# A nanobody against a Streptomyces anti-sigma factor antagonist

Target, the anti-sigma factor antagonist: MGVKDMPGVLPDSGRSAHSYSENGSTVVSFRGEIDLATAPAVRLHIDAATALPGARLIVDLRPAEFIDCAALSVLCRASRRLRDRQGAMVLVCAWSWHLRLLQAAGLGDCFRVAASMEDAHVLVRE

Starting nanobody, numbered sequentially: QVQLQESGGGLVQAGGSLRLSCAASGSSSIPDMMGWYRQAPGKLRELVAAIDDDGTTHYADSVKGRFTISRDNAKNTVYLQMNSLKAEDTAVYYCNANEIIGPLAYRYWGQGTQVTVSS

Structure prediction before any mutation:
Amino acid sequence: MGVKDMPGVLPDSGRSAHSYSENGSTVVSFRGEIDLATAPAVRLHIDAATALPGARLIVDLRPAEFIDCAALSVLCRASRRLRDRQGAMVLVCAWSWHLRLLQAAGLGDCFRVAASMEDAHVLVRE
Amino acid sequence: QVQLQESGGGLVQAGGSLRLSCAASGSSSIPDMMGWYRQAPGKLRELVAAIDDDGTTHYADSVKGRFTISRDNAKNTVYLQMNSLKAEDTAVYYCNANEIIGPLAYRYWGQGTQVTVSS
């Protein structure tokens, strides 16, 4: 019995992230648990959102009840790609877990962080 | 290493109430976040409620207004008060705790407690 034959064990790529456009920016919303197993699916959204010159990205972490270093790696990739393309990004964080993990990983000052989508839209245009 | 022990599950009629408890041991401090997940047969595990160490709470839309999560730091215990129970609340409920040690995130799970809501 192989992994592909196990019912109820499916990749959750469509549930881990979704993307939409709003006010001239792309929003990528992380949902659920973003870890080594789900980060590749989330990275596909990030790569699409960071592909064009001047892209504005808002990453909404509020629906993600758990993130770890795999998620942080995806965010660092986004930041690097946008820097290379004259783009911008802002994170939306409402959980202390996200902020503590950023601090613990030494990334506390690496991202612009907003507490709401309204603030994020302002910050991403600066 | 954190160990989690759930209690309080059982059989209850629709409209009734249950209170789940989860005691954490093996840690000298309270975990950074604790919560409850549930899994019904054939479905993915889903978050029900979570509470972080500063007391901020989060609830799934399906339980908001009916369930209340709380914690007692003196007993290192988290509670889930479940009111106005519905058949769709039937599931195994798992306690979860998360902590950050150095740059690493760790997750711990209880064995689960069955909640069955009958019509």

All structures and binding outcomes here were computational predictions, and none came from an assay.

## Round 1

After Asp32Tyr/Ile100Arg, the binder was predicted to bind far more loosely than the starting design, which remained the reference. Binder Asp32 had formed a salt bridge with target Arg100, while Ile100 lay against target Trp97, Arg100 and Leu101. The variant had no reliable pose, but removing an acid and adding a cation near that arginine plausibly caused repulsion.

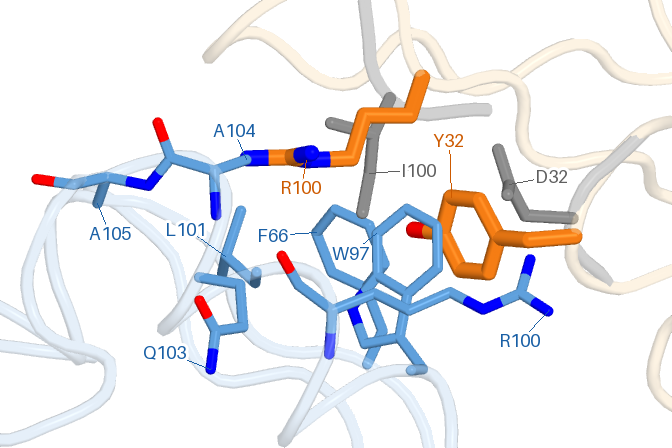
Asp32Tyr/Ile100Arg laid onto the reference pose near target Trp97, Arg100 and Leu101, with old side chains gray, new ones orange and target residues blue. Throughout, dashed lines are the polar contacts of just the one model drawn; the text follows the consensus of the predictions, so the two can differ.

## Round 2

Asn98Ser/Glu99Gln/Arg107Gln probably impaired binding severely, according to the prediction. In the binder's CDR3 loop, Asn98 had rested on target Phe66 and Trp97, Glu99 had grazed Trp97, and Arg107 had paired with target Glu33. No dependable pose emerged, though lost packing and charge pairing could explain the drop.

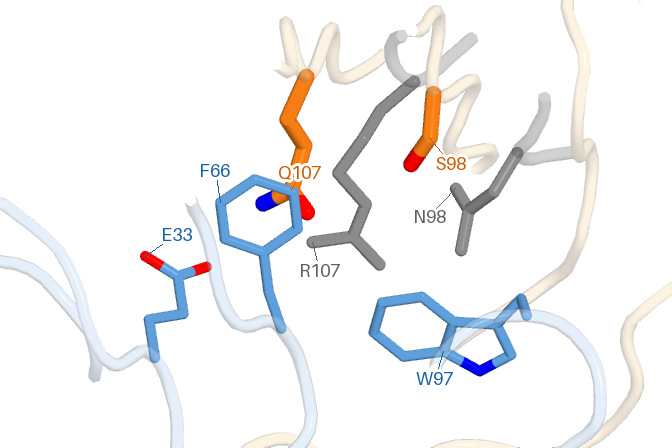
Asn98Ser and Arg107Gln beside target Glu33, Phe66 and Trp97.

## Round 3

Computed scoring placed Ala50Ile/Asn98Gly/Ile100Val far below the reference. Binder Ala50, in CDR2, had sat against target Trp95, where isoleucine might have been too bulky. The other swaps trimmed side chains that had covered target Trp97. Without a trustworthy pose, both explanations remained tentative.

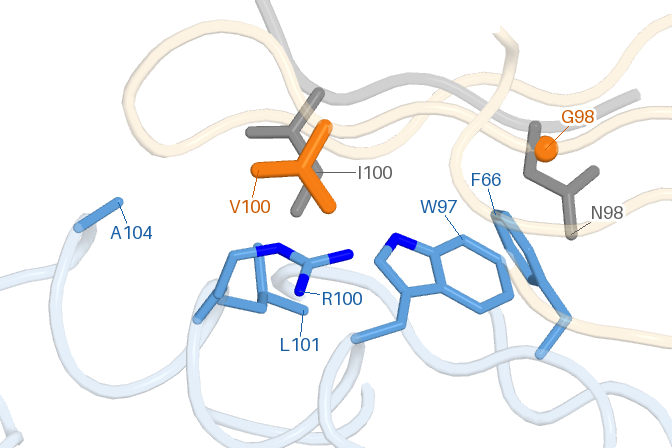
Asn98Gly and Ile100Val near target Phe66, Trp97 and Leu101.

## Round 4

After His58Arg/Glu99Gln, the binder was predicted to bind tighter, and it became the reference. Binder Arg58 kept histidine's packing on target Trp95, reached target Pro63, and hydrogen-bonded to the backbone of target Arg62 and Pro63. Binder Gln99 made no lasting contact.

Elsewhere, binder Tyr37 and Asn98 engaged target Glu65 and binder Asp52 met Trp95, while binder Arg45 lost its salt bridge to target Glu33. Arginine's reach and hydrogen-bond donors offered a plausible explanation, but neither swap was tested alone.

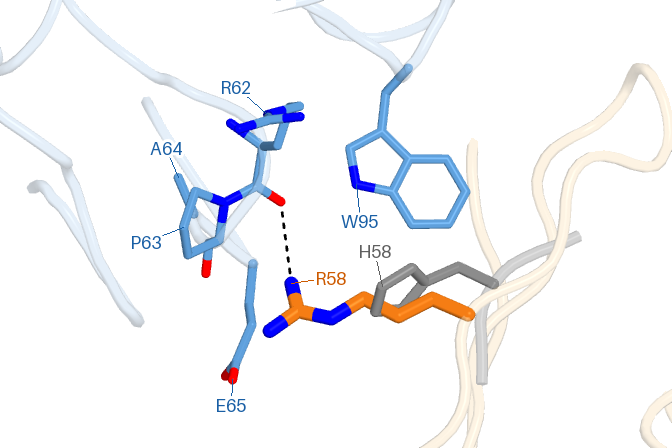
His58Arg beside target Arg62, Pro63 and Trp95.

## Round 5

Asp32Trp/Asn98Trp/Gly102Ala greatly impaired modelled binding and left the pose uncertain. Binder Asn98 had hydrogen-bonded to the backbone of target Glu65 beside Phe66 and Trp97, a space perhaps too tight for tryptophan. Binder position 32 also lost the charge facing target Arg100, whereas Gly102 had only brushed target Ala104.

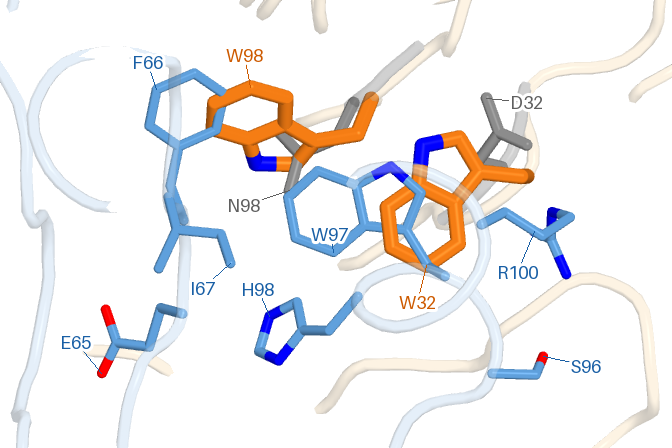
Asp32Trp and Asn98Trp laid onto the reference pose near target Phe66, Trp97 and Arg100.

## Round 6

Computed scoring put Met33Arg/Asp53Glu about level with the reference, so neither swap was kept. Binder Met33 had scarcely reached target Glu65, whereas Arg33 bonded to its backbone and lay against target Trp95 and Trp97. Binder Glu53 preserved the salt bridge to target Arg100, and Asp52 gained backbone hydrogen bonds to target Ser96 and Trp97. These added contacts did not explain the unchanged result.

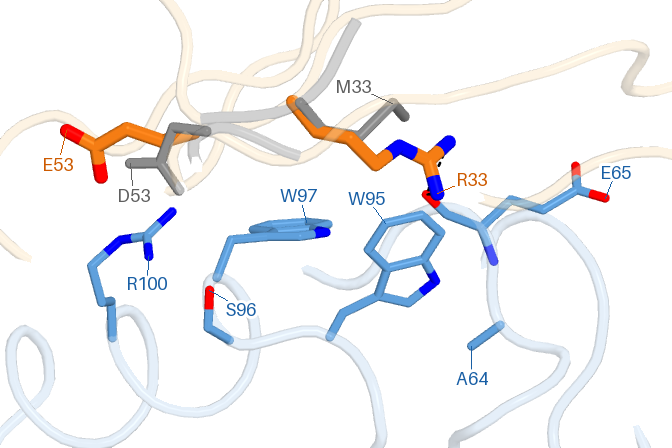
Met33Arg/Asp53Glu near target Glu65, Trp95, Trp97 and Arg100.

## Round 7

After Thr56Lys/Thr57Pro, the binder was expected to bind much as before, and the reference stood. Binder position 56 drew back from target Trp95, and position 57 remained marginal. Binder Tyr37 and Asp54 lost hydrogen bonds to target Glu65 and Ser96, respectively, while binder Ala105 gained contact with target Trp97. Neither threonine appeared essential.

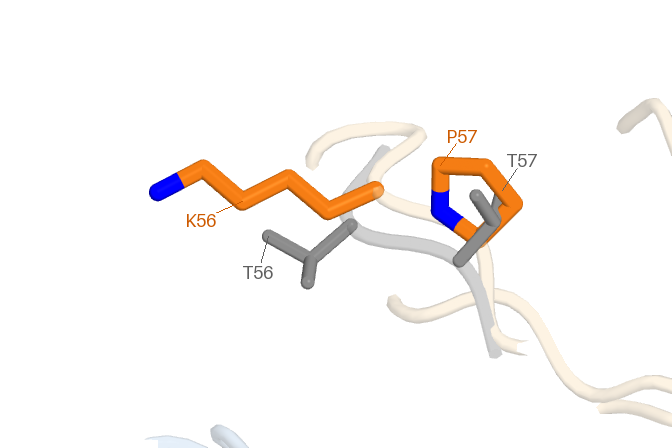
Thr56Lys/Thr57Pro with the old binder laid onto the new pose and no target residue close enough to draw.

## Round 8

Thr56Tyr/Gly102Val/Arg107Val was predicted to impair binding heavily. No credible pose was found, but valine could not have replaced binder Arg107's salt bridge to target Glu33. The larger side chains at 56 and 102 might also have crowded target Trp95 and Ala104.

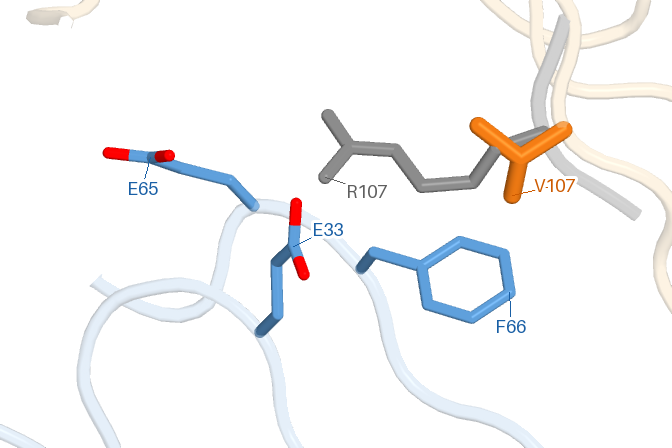
Arg107Val laid onto the reference pose beside target Glu33, Glu65 and Phe66.

## Round 9

The calculation ranked Asp32Tyr/Asn98Trp/Ile100Asp far below the reference, without settling on a pose. Aromatic rings again displaced the binder's small polar side chains at 32 and 98. Aspartate at 100 would have put a charge against target Trp97 and Leu101, a hydrophobic patch presumably better suited to isoleucine.

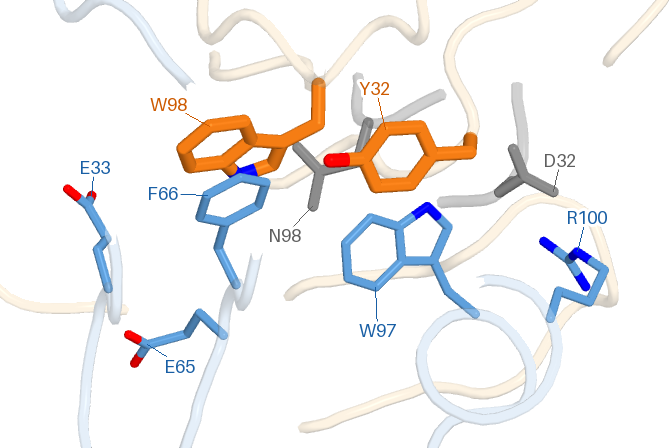
Asp32Tyr and Asn98Trp near target Glu65, Phe66, Trp97 and Arg100.

## Round 10

After Thr56Ser/Ile100Thr/Gly102Ser, predicted binding was much looser. Binder Ser56 lost hold of target Trp95, and Thr100 only skimmed target Trp97 and Leu101, where isoleucine had packed. Binder Ser102 gained a hydrogen bond to the backbone of target Ala104, and binder Arg45 rejoined target Glu33. These polar gains apparently could not repay the lost hydrophobic packing.

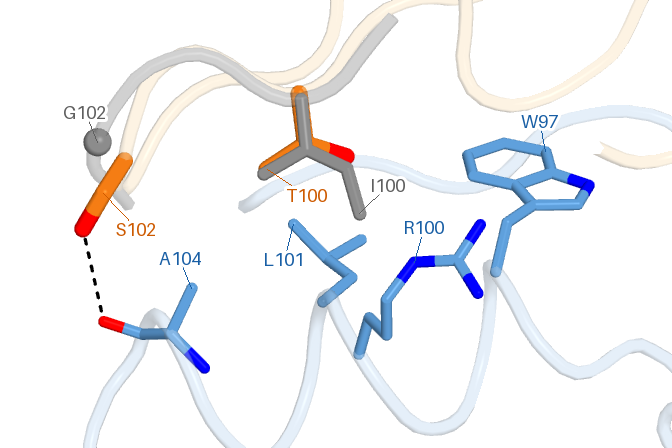
Ile100Thr and Gly102Ser beside target Trp97, Leu101 and Ala104.

## Round 11

Asp54Asn/Asn98Ser/Tyr106Asn probably impaired binding, as modelled. Binder Asn54 lost aspartate's hydrogen bond to target Ser96. Binder Ser98 still met target Trp97 but gave up Phe66 and the Glu65 backbone, while Asn106 lost a faint contact with Phe66. Binder Tyr37 also switched from target Glu65 to Glu33. Several small losses may have added up.

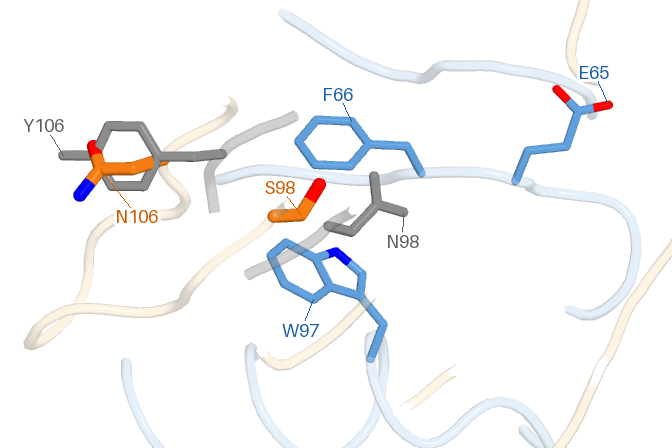
Asn98Ser and Tyr106Asn near target Glu65, Phe66 and Trp97.

## Round 12

Computed scoring left Met33Val/Asp52Glu/Leu104Gly far below the reference. Binder Asp52 had leaned on target Trp95 and hydrogen-bonded to Ser96, whereas binder Met33 and Leu104 had only grazed target Glu65 and Leu101. The variant could not be placed reliably, and the old contacts did not reveal which swap was responsible.

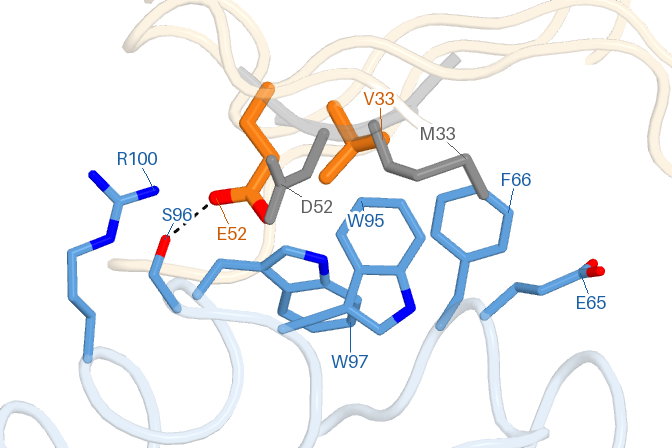
Met33Val and Asp52Glu near target Glu65, Trp95 and Ser96.

## Round 13

After Pro103Tyr/Ala105Asn/Arg107Val, the binder was expected to bind far more weakly. Binder Tyr103 kept proline's contact with target Ala105. Binder Asn105 traded packing on target Phe66, Asp68 and Leu101 for a hydrogen bond to the backbone of target Ile67. Binder Val107 still touched Phe66 but lost the Glu33 salt bridge, and binder Asn98 let go of target Glu65 and Phe66. CDR3 seemed to have lost its close fit.

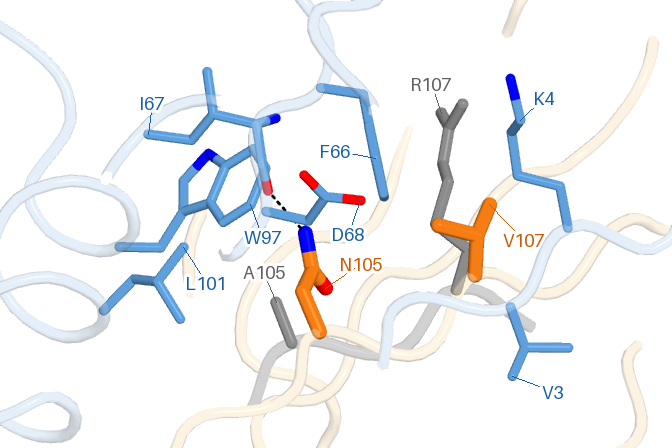
Ala105Asn and Arg107Val beside target Phe66, Ile67 and Asp68.

## Round 14

Pro103Tyr/Ala105Tyr sharply impaired predicted binding and gave no convincing pose. Binder Pro103 had rested on a target helix, and binder Ala105 had tucked its methyl group among target Phe66, Asp68 and Leu101. A tyrosine ring may not have fitted there, and losing proline may have loosened the loop.

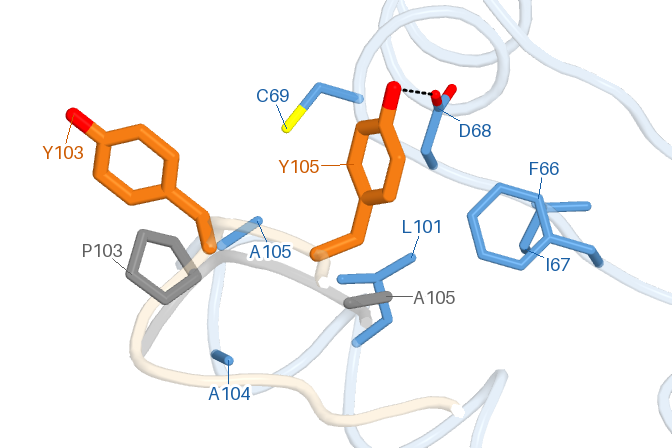
Pro103Tyr/Ala105Tyr near target Phe66, Asp68, Leu101 and Ala105.

## Round 15

The prediction placed Tyr106Pro/Arg107Asn far below the reference, with the pose unresolved. Asparagine lacked the length and charge that had let binder Arg107 lie on target Phe66 while pairing with Glu33. Binder Tyr106 had made little contact, but proline could have distorted the backbone.

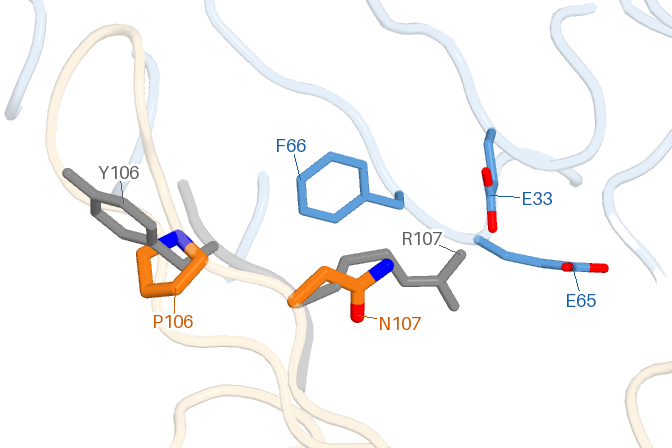
Tyr106Pro/Arg107Asn laid onto the reference pose near target Glu33 and Phe66.

## Round 16

After Arg58Met/Leu104Arg/Arg107Ala, modelled binding was much weaker, and no pose was dependable. Methionine could not supply binder Arg58's hydrogen bonds to the target backbone, nor could alanine pair with target Glu33. Either loss, or the new charge near target Leu101, might have contributed.

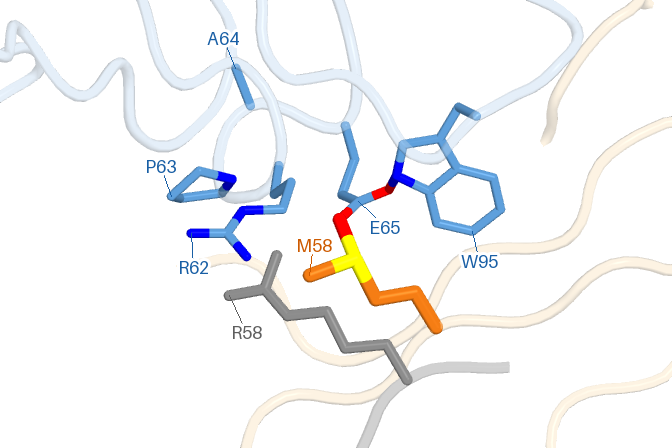
Arg58Met beside target Arg62, Pro63 and Trp95.

## Round 17

Asp52Glu/Asp53Glu/Leu104Gly was predicted to improve binding, and the variant became the reference. Binder Glu52, one methylene longer, kept aspartate's contacts and added packing and backbone hydrogen bonds at target Ser96 and Trp97. An acid generally suits the exposed backbone NH groups at the start of a helix, which may have helped here.

Binder position 53 lost its salt bridge to target Arg100, and Gly104, like leucine, hardly reached target Leu101. Binder Arg45 regained target Glu33, while binder Asn98 lost its bond to target Glu65. Asp52Glu/Leu104Gly had fared badly alongside Met33Val in round 12, so the accompanying swap evidently mattered, and Glu52 could not take sole credit.

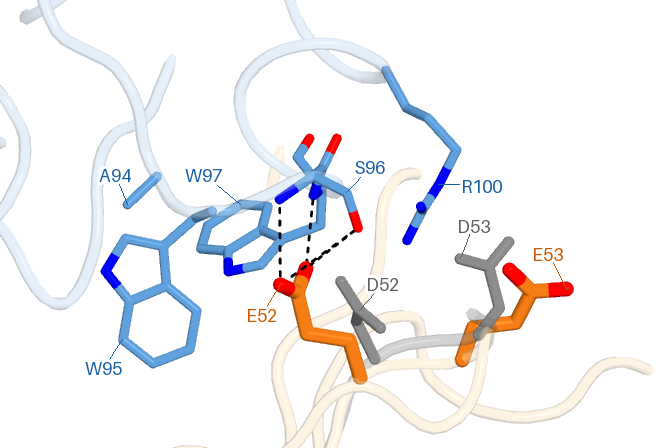
Asp52Glu and Asp53Glu beside target Trp95, Ser96, Trp97 and Arg100.

## The final design and what the predictions favored

The best design came from round 17 and carried Asp52Glu/Asp53Glu/His58Arg/Glu99Gln/Leu104Gly. It was predicted to bind far better than the start, with a confidently modelled interface.

Final sequence: QVQLQESGGGLVQAGGSLRLSCAASGSSSIPDMMGWYRQAPGKLRELVAAIEEDGTTRYADSVKGRFTISRDNAKNTVYLQMNSLKAEDTAVYYCNANQIIGPGAYRYWGQGTQVTVSS

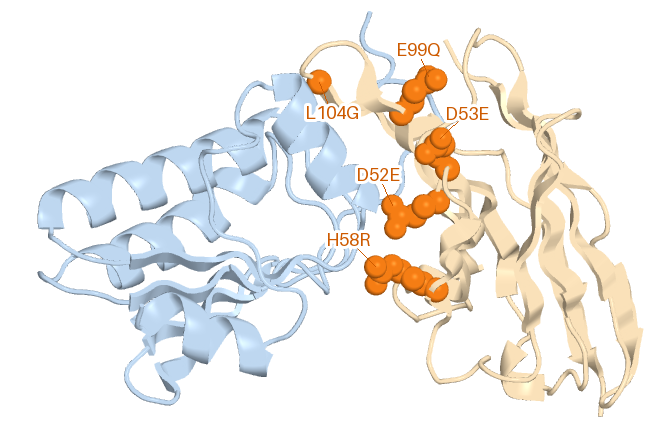
The final complex, with the target pale blue, the binder pale orange and side chains that differ from the start as orange spheres.

The predictions favored a close CDR3 fit over target Phe66, Trp97 and Leu101, using a compact polar Asn98, a hydrophobic Ile100 and a small Ala105 on the binder. Complementary charges flanked this patch, with binder Asp32 facing target Arg100 and binder Arg45 and Arg107 facing target Glu33. Framework Tyr37 and Leu47 covered target Glu65. In CDR2, the favored combination put Ala50 and Arg58 against target Trp95, with the acids Glu52 and Asp54 hydrogen-bonding around target Ser96.

The predictions disfavored variants with aromatic rings at binder positions 32, 98 or 105, a smaller residue at 98, a smaller or charged residue at 100, or no arginine at 107. Because every round combined swaps, these preferences remained inferences, and extra hydrogen bonds never rescued a variant that had given up the central packing.